Reshaping a nanobody against a ribonuclease P protein

A loop lysine, met by both an aromatic ring and a carboxylate from the binder, is the landmark of this site on the ribonuclease P protein component from Nevskia. The binder is a nanobody of 118 residues. The structures are computed, and the effects on binding, however plausible, are likewise predictions and not measurements.

The target sequence, which may cover only one domain of the protein, is: MHARAQLQRRVRIRQPAEFKQAFAKGFRITRTPLAAVCRPNNGTDHARLGLAIARKAAPRAVDRNRIKRQIRENFRHNQQRLPAVDLVFYGTPGLHGMNNEQLRATLAEIWLKVIDRCGGYTSYSSDSSAPTSAS

The starting nanobody is: QVKLEESGGGLVQAGGSLRLSCAASGSTDSIFSMGWFRQAPGKEREFVADILLFDGSTYYADSVKGRFTIYRDNYKNTVYLQMNSLKPEDTAVYYCNANDVVTGRDYWGQGTQVTVSS

Numbering runs sequentially along each chain and follows no antibody scheme. The lysine is the target's Lys56, in a loop that also carries Ala52, Ile53, Ala54 and Arg55. The site further includes a helix presenting Pro16, Phe19, Lys20 and Phe23, strands bearing Arg28, Tyr90 and Gly91, and a loop with Thr92 and Pro93. All three of the nanobody's CDR loops make contact, as do its framework residues Phe37, Phe47 and Trp108. Each mutant carries one replacement and is compared with the best design so far, the incumbent.

The predicted outcome of F54Y, in CDR2, is an improvement in engagement of the target. The binder's Phe54 rests against the target's Phe23 alone, whereas the tyrosine also reaches Phe19 and Lys20 on the same helix. Broader coverage of that helix probably outweighs the contact lost between the binder's Tyr59 and the target's Pro93. This mutant becomes the incumbent.

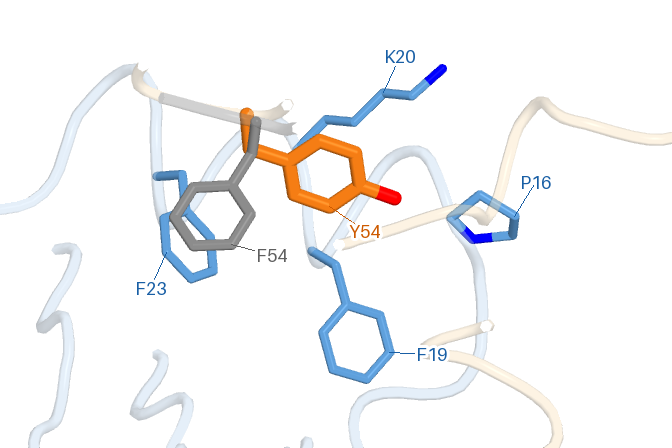
F54Y beside the target's Pro16, Phe19, Lys20 and Phe23, with the old side chain in gray, the new one in orange and target residues in blue. In every panel, a dashed line is a polar contact in that particular model; some don't hold up in repeat predictions, and the text doesn't count them.

The calculations indicate that S33Y, in CDR1, strongly disfavors complex formation. Ser33 only grazes the target's Lys56, while the tyrosine lies against both Lys56 and Tyr90. Some contacts appear elsewhere, but the binder's Phe32 and Leu52 both lose Tyr90, and its Asp55 loses the target's Phe23. In this setting the new ring seems to displace its neighbors, and the incumbent stays.

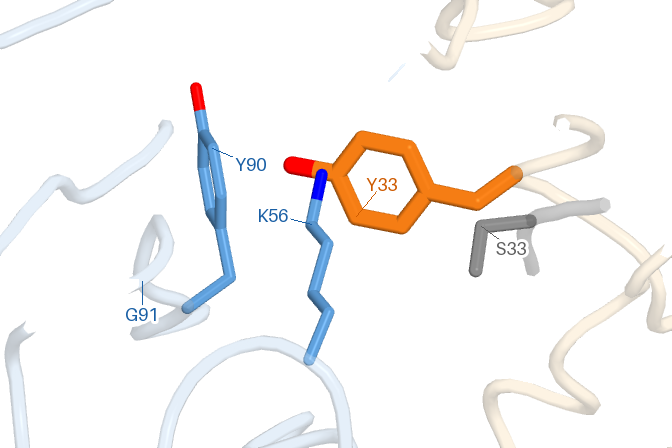
S33Y with the target's Lys56, Tyr90 and Gly91.

For the N99Y mutant, in CDR3, predicted affinity rises sharply relative to the incumbent. Asn99 touches only the target's Ala54, but the tyrosine extends along Ala52, Ile53 and Ala54. A broad ring plausibly covers this nonpolar stretch of loop better than a short amide can. Although the binder's Val101 gives up the target's Ala52, the replacement is carried forward alongside F54Y.

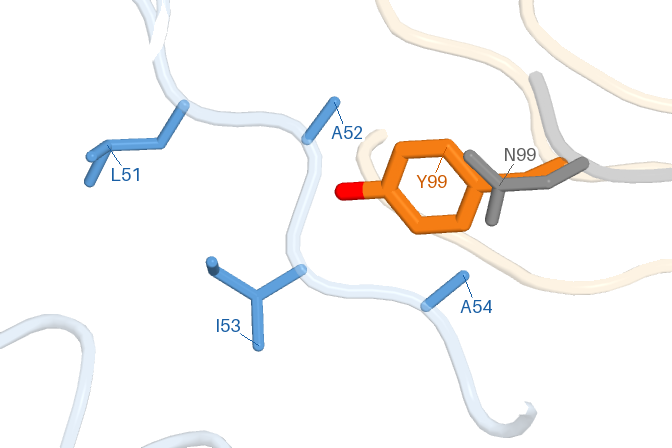
N99Y with the target's Leu51, Ala52, Ile53 and Ala54.

The Y99S mutant shows much poorer predicted binding. In place of the ring's contact with the target's Ala52 through Ala54, serine just brushes Ala54 and Arg55. The binder's Phe32 picks up Ala54 but leaves Phe23 and Tyr90, and its Asp106 loses a hydrogen bond to the Arg55 backbone. The ring may therefore help seat its neighbors as well as cover the loop. Tyr99 stays.

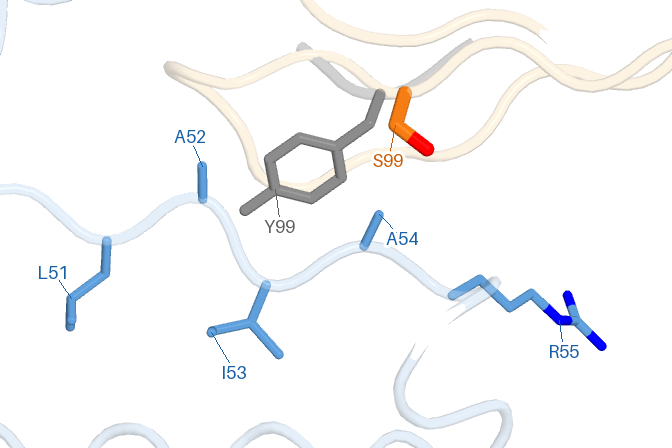
Y99S with the target's loop from Leu51 to Arg55.

The computed outcome of D55N, in CDR2, is a large loss. The binder's Asp55 touches the target's Phe23 and forms a salt bridge with Arg28, and asparagine keeps only Phe23. Since the two side chains are nearly the same shape, the missing charge is the likely cause. A salt bridge gained between the binder's Asp106 and the target's Arg55 does not compensate, and the aspartate is retained.

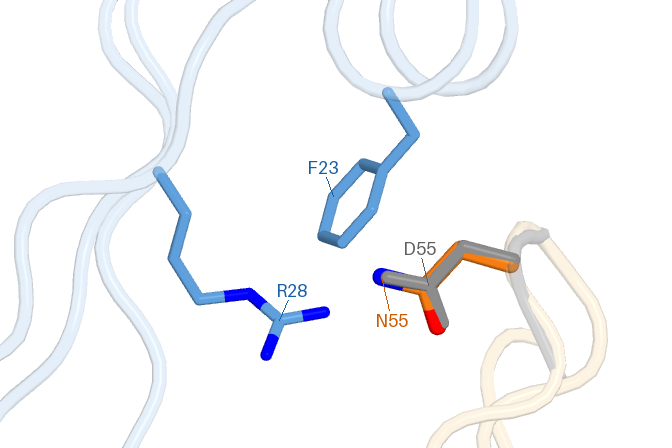
D55N with the target's Phe23 and Arg28.

By calculation, Y99F is roughly neutral toward complex formation. Phenylalanine lies along the target's Ala52, Ile53 and Ala54 just as tyrosine does. This suggests that the benefit at this position comes from the ring, with little contribution from the hydroxyl. The incumbent keeps its tyrosine.

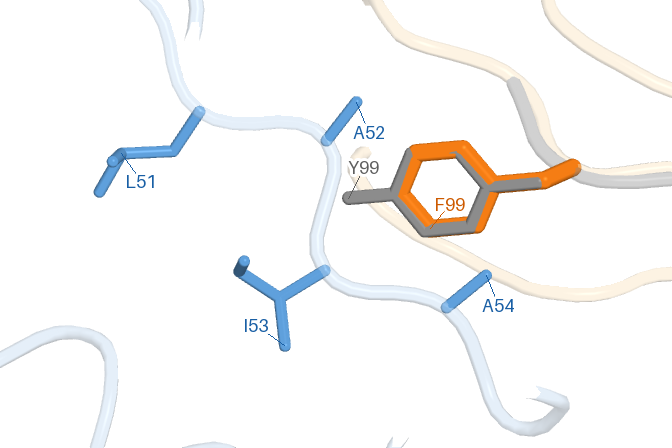
Y99F with the target's Leu51, Ala52, Ile53 and Ala54.

With L52A, in CDR2, predicted affinity falls steeply. The binder's Leu52 leans on the target's Tyr90, and alanine is too short to keep any consistent contact. Elsewhere the binder's Tyr59 and Val101 gain contacts, while its Phe37 loses Lys56 and its Asp106 loses the hydrogen bond to the Arg55 backbone. Leucine appears to supply nonpolar bulk that this aromatic surface needs, and it stays.

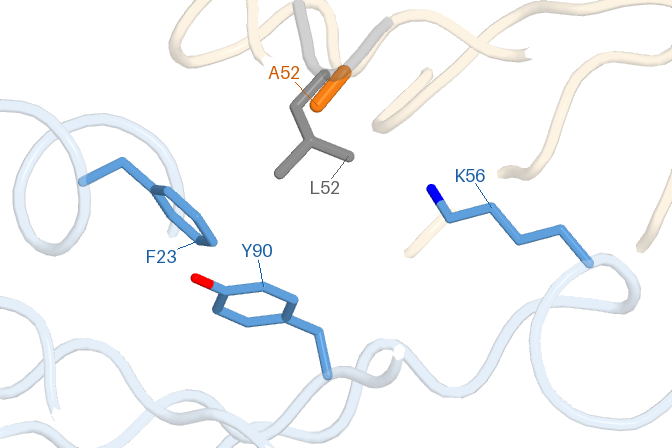
L52A with the target's Phe23, Lys56 and Tyr90.

The Y59R mutant, also in CDR2, shows far weaker binding in the model. Tyr59 sits on the target's Thr92, but the arginine is found in a different pose of the nanobody. There it hydrogen bonds to Tyr121 and the backbone of Asp116 and Arg117, touches Gly120 and Tyr121, and lies close to the like charge of Arg117. These contacts belong to another arrangement and say little about the original site, though a cation may be unwelcome near the target's Lys56. The incumbent is unchanged.

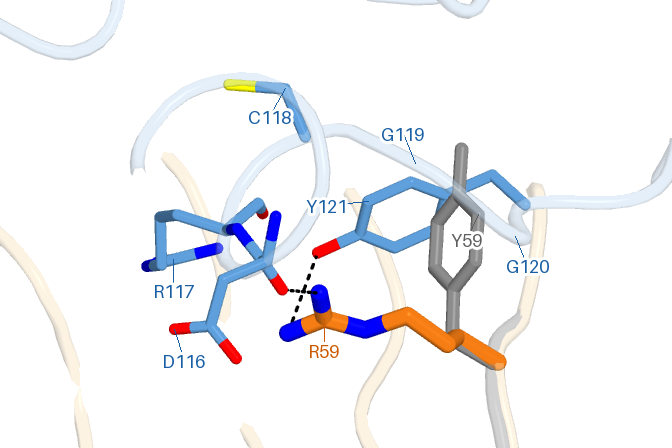
Y59R with the target's Asp116 through Tyr121, the old binder laid onto the new pose.

For D50W, in CDR2, the predicted outcome is a loss of engagement. The binder's Asp50 lies against the target's Lys56 and pairs with its charge. Tryptophan still touches the lysine and adds Thr92 and Pro93, but it cannot form the salt bridge, and the binder's Phe37 comes off Arg55. The added surface seems a poor trade for the ion pair, so Asp50 remains.

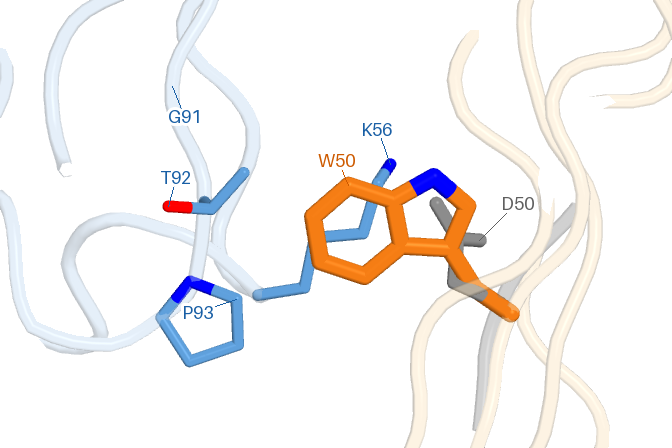
D50W with the target's Lys56, Gly91, Thr92 and Pro93.

The calculations have Y99E heavily disfavoring the complex. Glutamate makes a hydrogen bond to the backbone of the target's Arg55 but abandons the packing along Ala52 through Ala54. As with serine, the binder's Phe32 leaves Phe23 and Tyr90, and here its Asp29 also loses a salt bridge to Lys20. Even on so basic a target, an acid is apparently no substitute for a ring on a nonpolar patch. Tyr99 is kept.

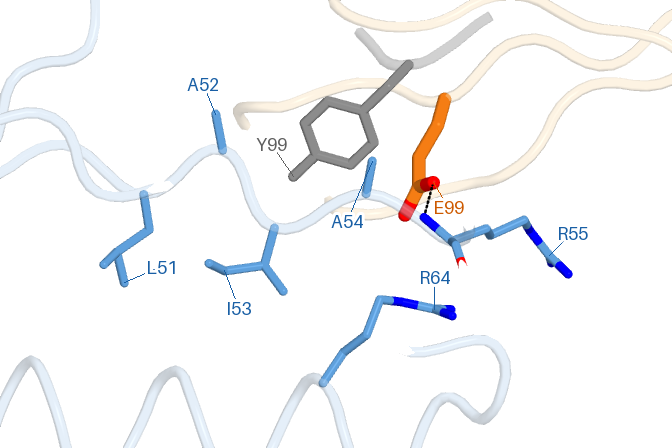
Y99E with the target's Leu51 through Arg55, and Arg64.

For the V101W mutant, in CDR3, modelled affinity drops a long way. Val101 contacts the target's Phe19, and tryptophan spreads over Gln15, Pro16, Phe19 and Ala52. Meanwhile the binder's Ser30 loses Pro16, and its Asp106 exchanges the backbone hydrogen bond at Arg55 for a salt bridge. The indole may be too bulky to fit without shifting the surrounding loops, and valine stays.

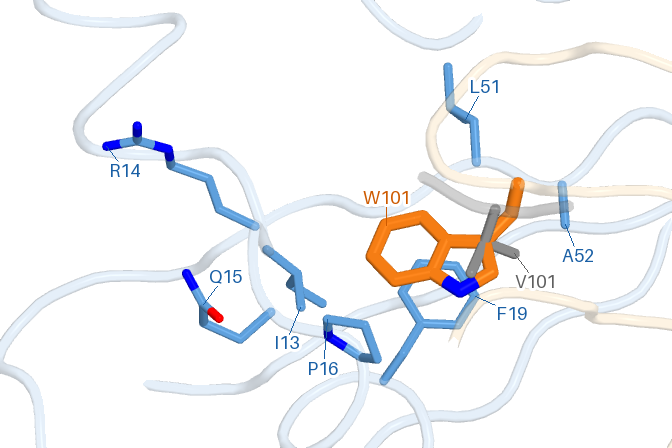
V101W with the target's Gln15, Pro16, Phe19 and Ala52 among the surrounding residues.

The F32Y mutant, in CDR1, shows much poorer computed binding. The binder's Phe32 nestles among the target's Phe23, Ala52 and Tyr90, and tyrosine keeps the first two but loses Tyr90. The binder's Asp106 again swaps its backbone hydrogen bond at Arg55 for a salt bridge. A hydroxyl is probably hard to accommodate in this close, largely nonpolar space, and the incumbent keeps Phe32.

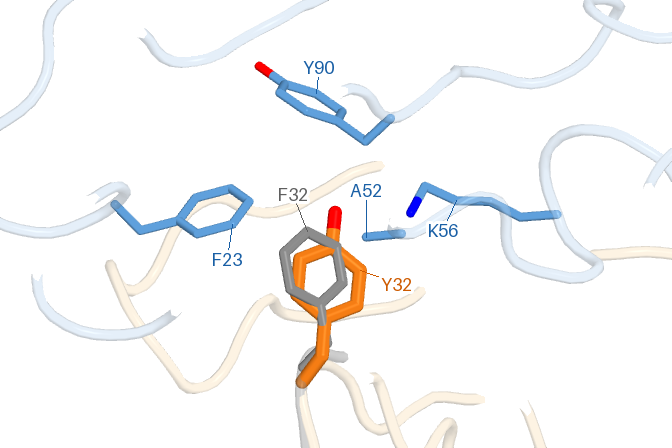
F32Y with the target's Phe23, Ala52, Lys56 and Tyr90.

The predicted outcome of S33Y, now made with Tyr99 present, is an improvement. Ser33 has no lasting contact here, whereas the tyrosine lies against the target's Ala54 and Lys56 and hydrogen bonds to the backbone of Gly91. This time the binder's Phe32 and Leu52 keep Tyr90, while Leu52 gains Phe23 and Tyr59 regains Pro93. The only difference from the earlier S33Y mutant is N99Y, so the ring at 99 presumably lets Tyr33 settle without displacing its neighbors. This mutant becomes the incumbent.

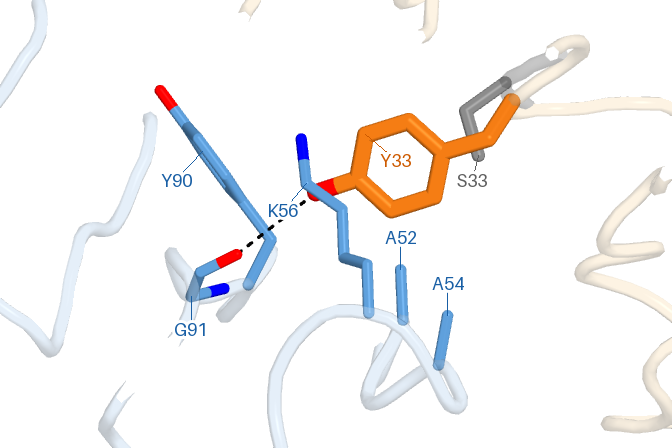
S33Y with the target's Ala52, Ala54, Lys56, Tyr90 and Gly91.

The calculations find D29L, in CDR1, about neutral toward complex formation. The binder's Asp29 touches the target's Pro16 and forms a salt bridge with Lys20, and leucine keeps only Pro16. Either this ion pair is worth little, as is common for solvent-exposed ones, or nonpolar contact with the proline offsets its loss. Asp29 stays.

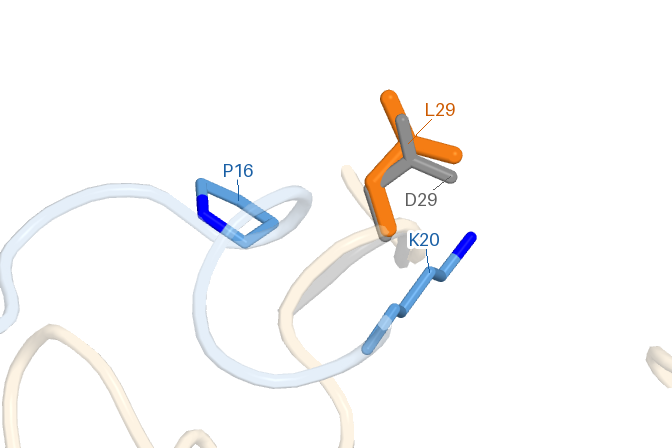
D29L with the target's Pro16 and Lys20.

With D55P, predicted affinity falls far below the incumbent's. The binder's Asp55 holds the target's Phe23 and Arg28, but the proline mutant cannot be placed reliably, so there are no new contacts to read. Proline removes the charge and may also distort the CDR2 backbone. It is not carried forward.

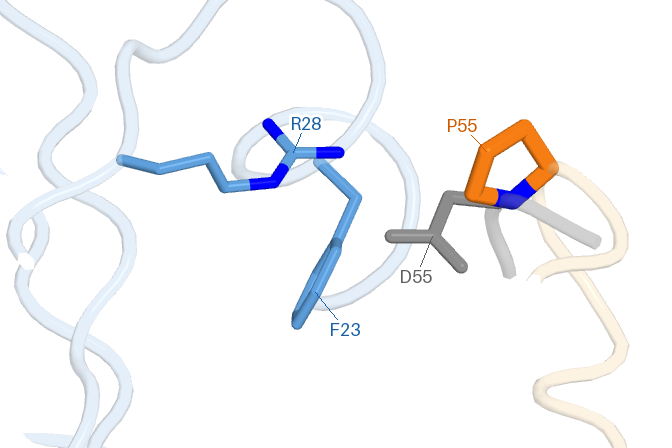
D55P with the target's Phe23 and Arg28, the mutant laid onto the earlier design's pose.

The Y59Q mutant shows poorer predicted binding. Glutamine keeps the tyrosine's contacts with the target's Thr92 and Pro93 and adds a hydrogen bond to Lys56, while the binder's Asp29 loses Pro16. The contacts alone do not readily explain the decline, although a flat ring may suit the proline better than a flexible polar chain does. Tyr59 is retained.

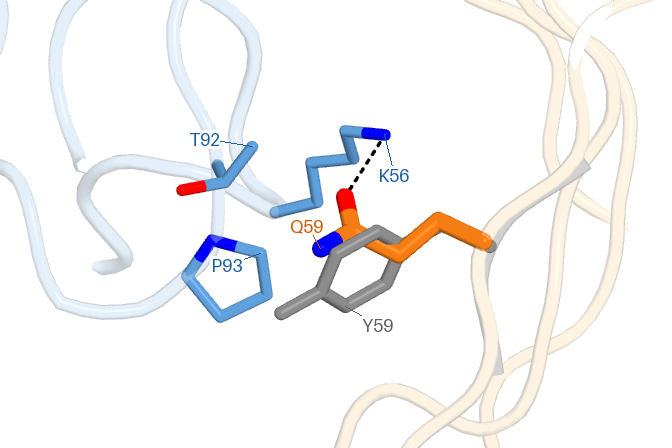
Y59Q with the target's Lys56, Thr92 and Pro93.

The computed outcome of D55N, now on the incumbent carrying Tyr33, is a loss. Once more asparagine keeps the target's Phe23 and forfeits the salt bridge with Arg28. The penalty is smaller than before, but its recurrence in a second background supports the inference that the charge matters. Asp55 stays.

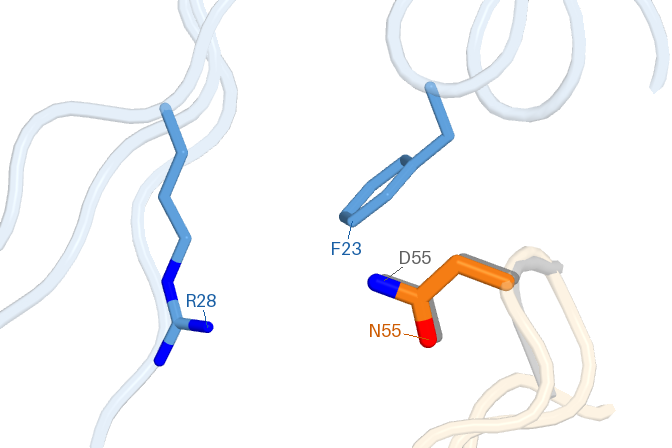
D55N in the Tyr33 background, with the target's Phe23 and Arg28.

The calculations indicate that V101K strongly disfavors complex formation. Valine rests on the target's Phe19, whereas the lysine mutant yields no trustworthy pose and hence no contacts to interpret. A long cation may be ill suited to a nonpolar spot on a positively charged protein. The incumbent stands.

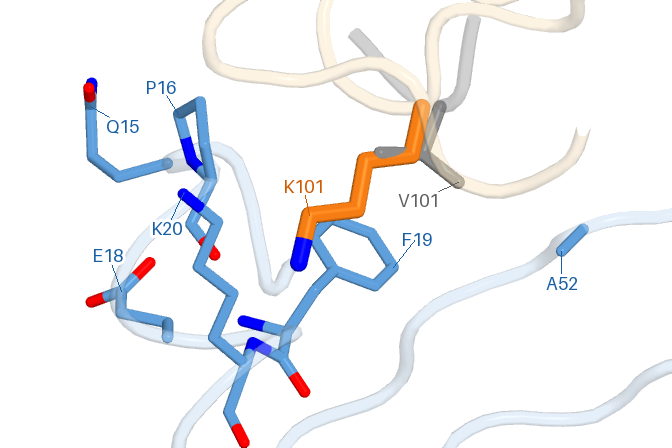
V101K with the target's Pro16, Phe19, Lys20 and nearby residues, the mutant laid onto the earlier design's pose.

The best design overall is F54Y/N99Y/S33Y. It is predicted to bind far better than the starting nanobody, and its interface is modelled with confidence.

Its sequence is: QVKLEESGGGLVQAGGSLRLSCAASGSTDSIFYMGWFRQAPGKEREFVADILLYDGSTYYADSVKGRFTIYRDNYKNTVYLQMNSLKPEDTAVYYCNAYDVVTGRDYWGQGTQVTVSS

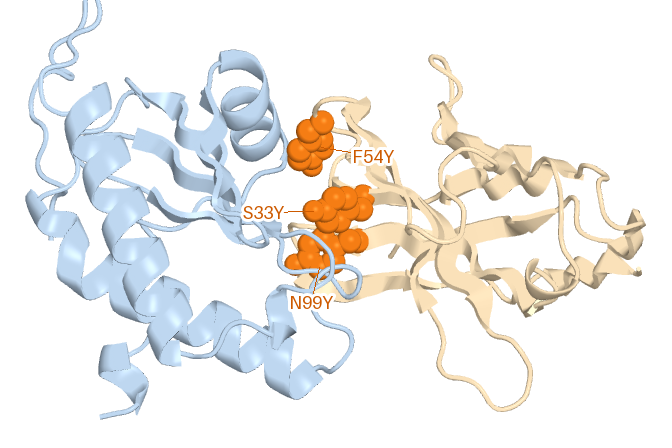
The whole final complex, with the target in pale blue, the binder in pale orange and the side chains that differ from the start as orange spheres.

What the predictions favor against this target is aromatic cover for its nonpolar surfaces and acids opposite particular basic residues. Binder position 99 wants a ring, tyrosine or phenylalanine, along the target's Ala52 through Ala54. Tyrosine at 54 spans the helix at Phe19, Lys20 and Phe23, and tyrosine at 59 covers Thr92 and Pro93. Tyrosine at 33 reaches Lys56 and the Gly91 backbone, but is favored only with Tyr99 in place. The binder's Phe32 and Leu52 suit the target's Phe23 and Tyr90, and its compact Val101 suits Phe19. Aspartate is preferred at 50, opposite Lys56, and at 55, opposite Arg28, while the acid at 29 appears dispensable.

The predictions argue against small or acidic side chains at 99, a hydroxyl on the ring at 32, trimming 52, removing the charge at 50 or 55, arginine or glutamine at 59, and tryptophan or lysine at 101. Extra contact is favored when it leaves the neighboring packing and the ion pairs with Lys56 and Arg28 intact.